The target is the tRNA threonylcarbamoyladenosine biosynthesis protein TsaE from Flavobacteriales.

Target sequence: MVSHTFEIASQAELADLAPQIVVALKDSLVLFKGEMGAGKTTLIKSLCKALGVKDEVSSPTFSLVNEYQGAKGEQIFHFDWYRLEDESEAWDMGWEDYLDRGDYLFMEWPEKISTLIPPDFALIEIEVTSAESRIIRLSHHHE

Starting minibinder: SPPRTPREVLEAMSVEEEIGDRLPRAVALVEARYEAEGGKMSLEELARLARKVASVAIETALQQ

Computed backbone of the complex, before any changes:
Amino acid sequence: MVSHTFEIASQAELADLAPQIVVALKDSLVLFKGEMGAGKTTLIKSLCKALGVKDEVSSPTFSLVNEYQGAKGEQIFHFDWYRLEDESEAWDMGWEDYLDRGDYLFMEWPEKISTLIPPDFALIEIEVTSAESRIIRLSHHHE
Amino acid sequence: SPPRTPREVLEAMSVEEEIGDRLPRAVALVEARYEAEGGKMSLEELARLARKVASVAIETALQQ
């Protein structure tokens, strides 16, 4: 298991941090864990910007997933399972088909489909340390 | 002459072997930030970003 720890005093530091996180990723599937309001979506926006996405990035609403393209043609999928009521909804939408297509899959609230998560993924955990500061921990899980 | 682009800065750092297969990704990430700034980053700003990205890339490669 590989890990990196990043400490930030505010969101202003994310523009410099995001490329560091992306270059450290060893898996296309990236799970984001943290309490509500910890900054998961904000961090995902910064990662997308580091990949050169020009579009406005926001959490999915009705589709459970949004698709973006990076500057070098990377396919990026942003999932948010917060409103998911049953794992079967994720299975029925065929979320696993995105694993074959995506260069990056950024997933919020992976706990909602925990039995469906494949064995190989990167995990980003966000710990709130003050109103503006966070600790961001990156680890890789392989079996 | 001094390096002027993200690729030239990273090449001048002579870190290709340490970064390994992550070098193209490191270049692309620094390029995307440079383009987002409208190509107006100072050499010092560009080098600082490139060093941060390269350092993490090397650490990641060595952990394999």

All structures and binding effects described here came from computation, and none was measured.

## Step 1: R25F

Binder R25, in helix 3, hydrogen-bonded to the backbone of target V22 and L25. With phenylalanine there, predicted affinity decreased sharply, and no reliable pose emerged. The ring cannot donate hydrogen bonds, which this design probably needed.

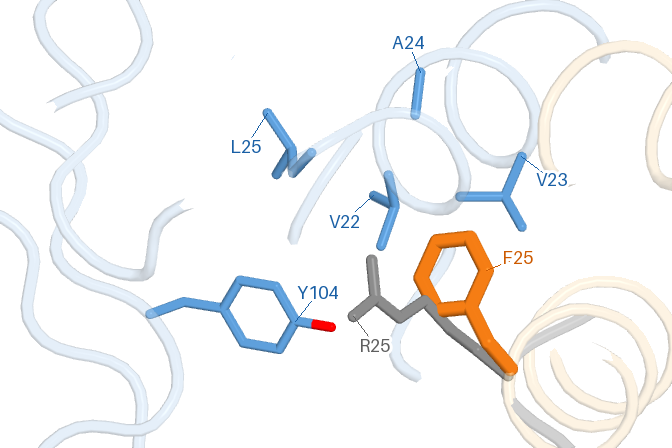
R25F overlaid on the starting pose near target V22, L25 and Y104, with the old side chain gray, the new one orange and target residues blue. In every panel, a dashed line is a polar contact in that particular model; the discussion ignores those that don't recur across predictions.

## Step 2: R22F, R33V and Q63N

Binder R22 hydrogen-bonded to the backbone of target V23 and L25. Binder R33 touched target A15, bonded to its backbone and formed a salt bridge with D16, while binder Q63 grazed target S3, H4 and K26.

The modelled interaction became much weaker. The binder shifted: F22 had no lasting contact, V33 lay against target A15, P19 and A50, and N63 reached target V2 and the K26 backbone. Losing the arginines' polar bonds was a plausible cause, though no substitution could be singled out.

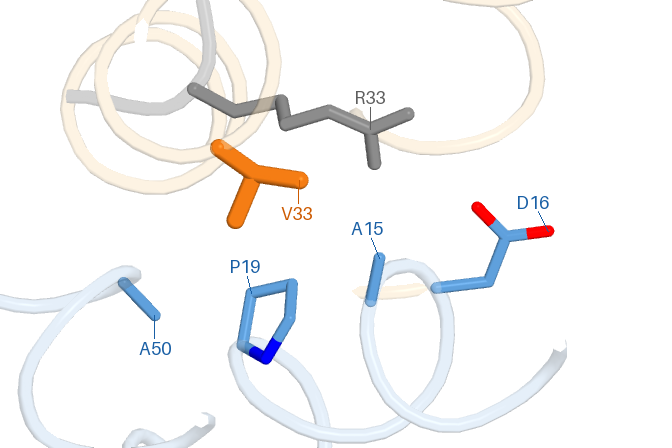
R33V beside target A15, D16, P19 and A50.

## Step 3: L23Y

Binder L23, in helix 3, had no consistent contact with the target. Tyrosine increased predicted affinity, and this variant became the current lead. Y23 also stayed off the target, but binder R25 gained a hydrogen bond to target Y104, suggesting an indirect effect.

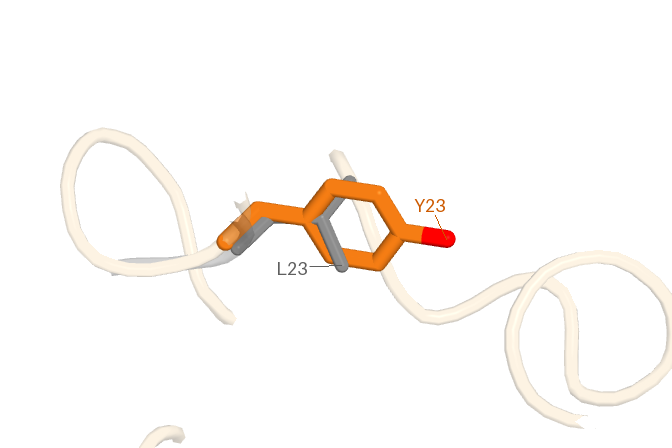
L23Y, with no target residue near enough to show.

## Step 4: R22Q

This substitution alone replaced binder R22, which bonded to the backbone of target V23 and L25. The modelled interaction weakened. Q22 only brushed target V23, and binder T60 and Q63 picked up contacts with target V2. Glutamine was probably too short to keep the backbone bonds.

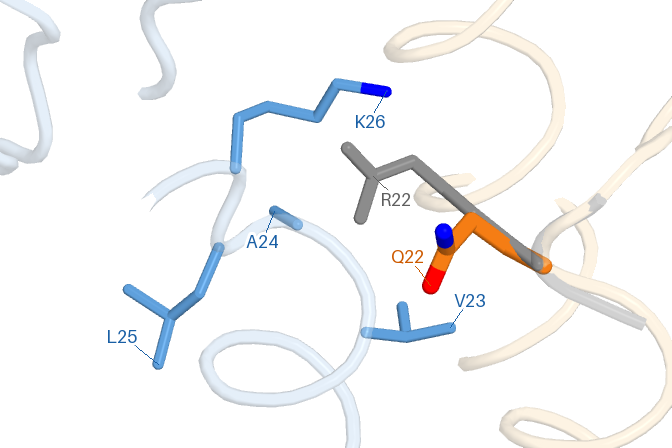
R22Q near target V23, A24, L25 and K26.

## Step 5: R22E, K52P and E59D

Besides R22 with its backbone bonds, this step changed two residues in binder helix 4. K52 paired with target D16 and lay against Q20, and E59 rested on target H4.

Predicted affinity fell steeply, and the binder could not be placed with confidence. Glutamate cannot donate bonds to backbone carbonyls, and proline tends to break helices, so either may have contributed.

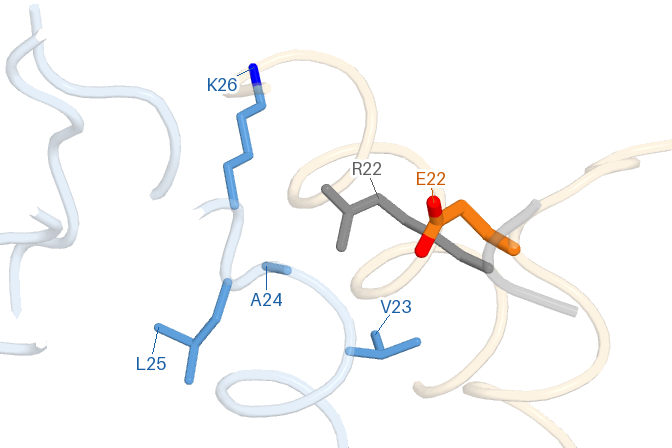
R22E overlaid on the lead's pose near target V23, L25 and K26.

## Step 6: V15L, E31Q and K52M

Binder V15, in helix 2, made no regular target contact. Binder E31 formed a salt bridge with target K72, and binder K52 formed one with target D16 while touching Q20.

Predicted affinity was essentially unchanged, so the current lead stayed. L15 and Q31 had no stable contacts, M52 lay against target D16 and Q20, and binder R25 lost its bond to target Y104. The salt bridges seemed dispensable, although opposing effects could have cancelled.

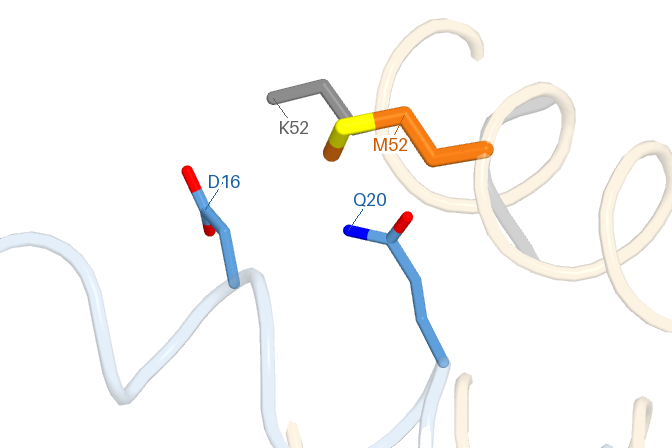
K52M beside target D16 and Q20.

## Step 7: A57L

Binder A57, in helix 4, sat against target V23. Leucine made the modelled interaction far weaker and left the pose uncertain. There was probably too little room for a branched side chain.

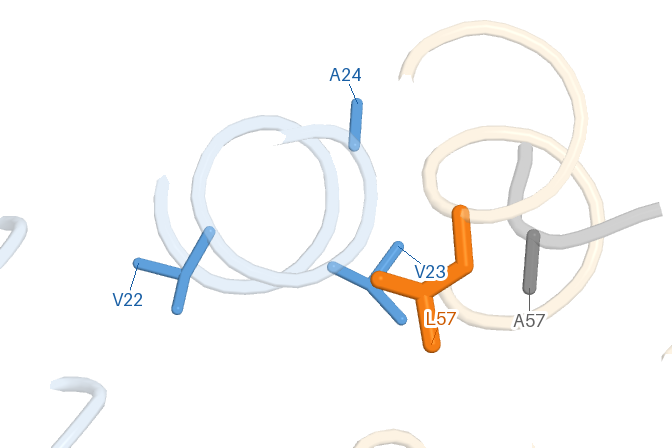
A57L overlaid on the lead's pose near target V22, V23 and A24.

## Step 8: L29Y

Binder L29, in helix 3, nestled among target P19, V22, V23 and A50. Tyrosine brought a large decrease in predicted affinity.

Y29 exchanged target A50 for L51 and hydrogen-bonded to Y104. However, binder R25 lost its bond to the target V22 backbone and its packing on V22 and V23, and binder R22 came close to the like-charged target K26. The larger ring apparently disturbed its neighbours more than its new bond could repay.

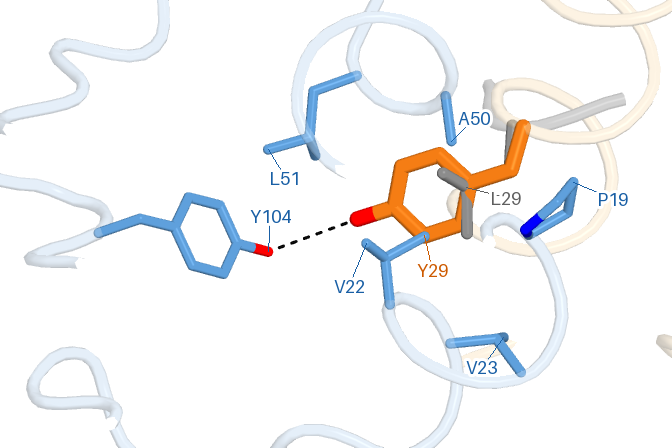
L29Y among target P19, V22, V23, A50, L51 and Y104.

## Step 9: R25L

In the current lead, binder R25 bonded to target Y104 and the backbone of V22 and L25, and packed against V22 and V23. The modelled interaction was much weaker with leucine, and no dependable pose was found. This lead seemed to rely on polar bonds that leucine cannot make.

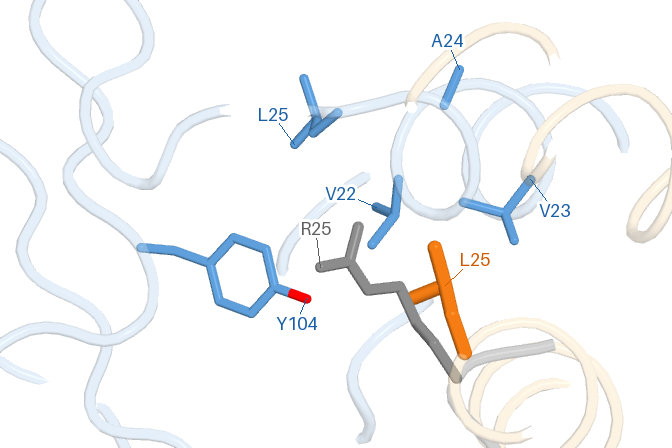
R25L overlaid on the lead's pose near target V22, V23, L25 and Y104.

## Step 10: R22M, R25L and T60M

Binder R22 and R25 both bonded to the target backbone around L25. Binder T60, in helix 4, hydrogen-bonded to target H4 and touched A24 and K26.

Predicted affinity dropped heavily, again without a trustworthy pose. R25L had done as much alone in this lead, so little could be learned about the methionines.

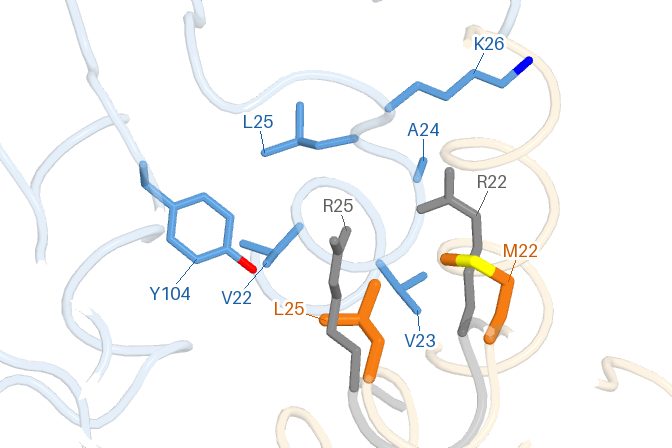
R22M and R25L overlaid on the lead's pose near target V22 through K26 and Y104.

## Step 11: L10F, R22T and K52M

Binder L10, in helix 1, had no persistent target contact. Binder R22 bonded to the backbone of target V23 and L25, and binder K52 paired with target D16 and touched Q20.

The modelled interaction grew stronger, and the current lead took on all three substitutions. F10 stayed off the target, T22 skimmed target V23 and K26, and M52 lay against target D16 and Q20. Binder R25 moved a backbone bond from target V22 to V23, which R22 had vacated, and binder T60 and Q63 gained packing on target V2. This rearrangement may have helped, but no substitution could be credited alone.

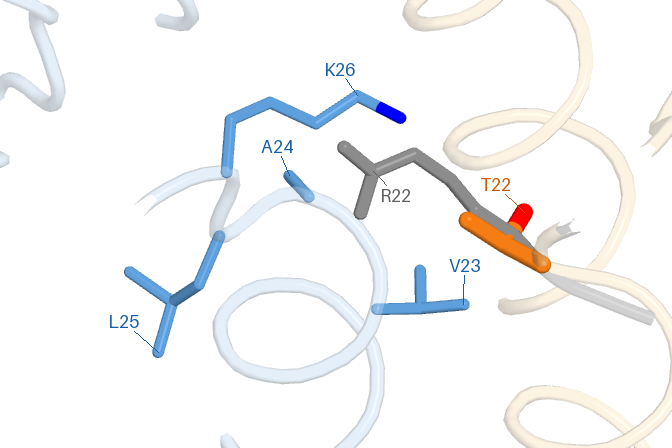
R22T near target V23, A24, L25 and K26.

## Step 12: R33L, R48H and Q63R

Binder R33 and R48 both formed salt bridges with target D16, and R33 also bonded to the A15 backbone. Binder Q63 touched target V2 and bonded to the S3 backbone.

A large decrease in predicted affinity followed, with no well-defined pose. Stripping target D16 of its charged partners was a likely contributor.

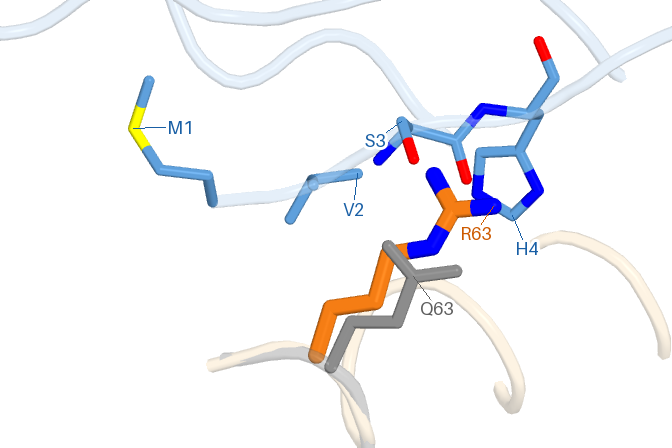
Q63R overlaid on the lead's pose near target M1, V2, S3 and H4.

## Step 13: R25L

Binder R25 now bonded to target Y104 and the backbone of V23 and L25, and packed against V23. This time leucine left the modelled interaction about as strong, and the current lead was kept.

Binder L25 still touched target V23, while binder R33 and Q64 gained packing on target A15 and K26, respectively. The contacts did not clearly explain the contrast with step 9. The substitutions from step 11 had apparently made the design less dependent on this arginine.

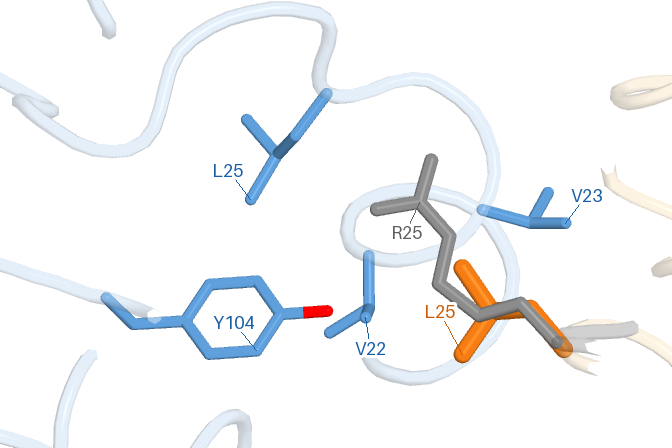
R25L beside target V22, V23, L25 and Y104.

## Step 14: E31S

Binder E31, in helix 3, formed a salt bridge with target K72. Predicted affinity held steady with serine, which was not carried forward. S31 made no lasting contact, and binder R48 also lost its bridge to target D16. As in step 6, the pairing with target K72 appeared to add little.

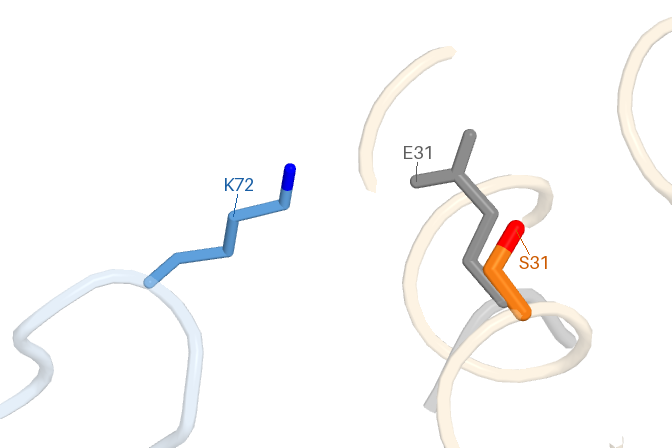
E31S near target K72.

## Step 15: E31D, R33M and Q64M

Binder E31 paired with target K72, binder R33 held target D16 and the A15 backbone, and the binder's terminal Q64 grazed target K26.

Predicted affinity decreased. D31 hardly reached target K72, M33 lay against target P19 and A50, and M64 touched target K26. Since position 31 had tolerated change, suspicion fell on R33M, though it was not tested alone.

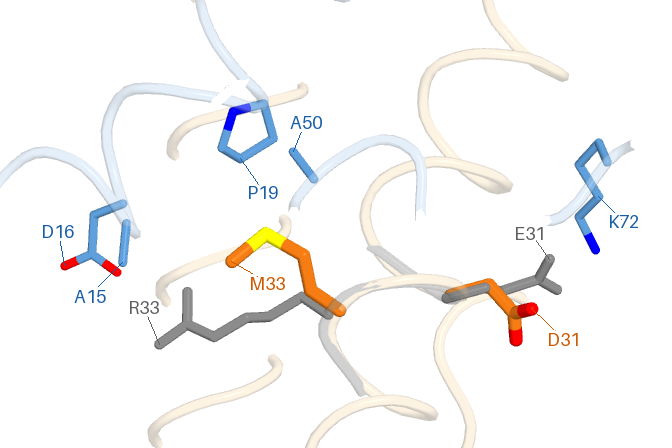
R33M and E31D near target A15, D16, P19, A50 and K72.

## Step 16: R33L

Here the only change was to binder R33, with its salt bridge to target D16 and its bond to the A15 backbone. The modelled interaction weakened greatly.

L33 settled against target P19 and A50. Binder L29 lost target P19 and gained L51, while binder R25 lost target Y104 and approached the like-charged K26. Hydrophobic packing apparently could not replace this polar anchor, consistent with the valine and methionine variants.

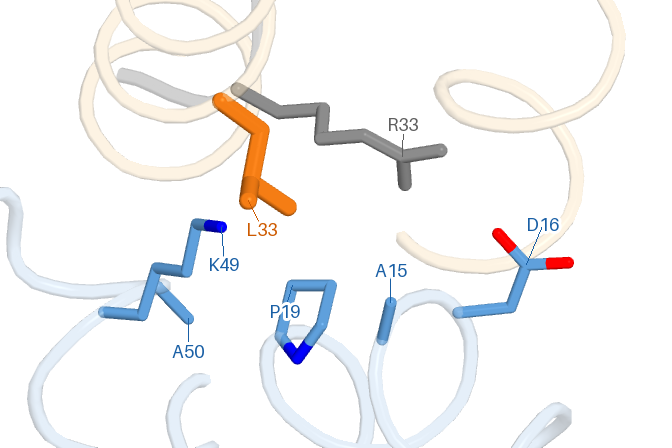
R33L beside target A15, D16, P19, K49 and A50.

## What the predictions favor

The best design came from step 11 and carried L10F, R22T, L23Y and K52M. Its predicted affinity was far higher than at the start, and its interface was modelled with confidence.

Final sequence: SPPRTPREVFEAMSVEEEIGDTYPRAVALVEARYEAEGGKMSLEELARLARMVASVAIETALQQ

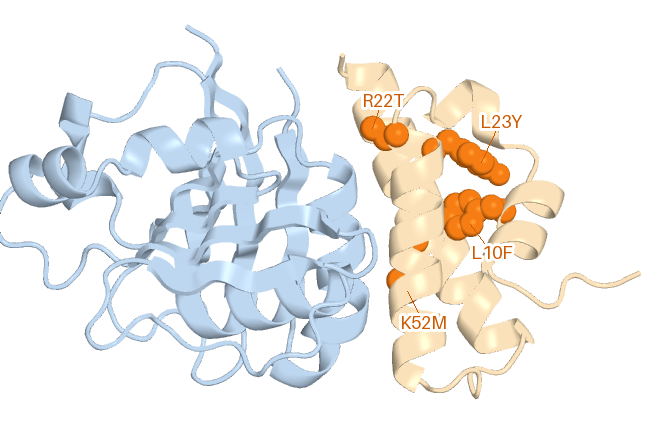
The final complex, with the target pale blue, the binder pale orange and the substituted side chains as orange spheres.

The predictions favored a close hydrophobic fit around target P19, V22 and V23, supplied by binder L29, V53, V56 and A57. Leucine suited position 29 and alanine suited 57, while V53 and V56 were never varied.

Among polar contacts, the clearest preference was for arginine at binder position 33, facing target D16 and the A15 backbone. Arginine at 25, bonding to the target backbone and Y104, was the safer choice, although the final design tolerated leucine. Binder E59, T60 and Q63 covered target V2, S3 and H4, but were never changed individually.

Binder position 31 did not need its charge, and threonine at 22 and methionine at 52 worked in combination with L10F. The changes to avoid were added bulk at 29 or 57, a hydrophobic side chain at 33, and removing R25 without checking that the rest of the design could spare it.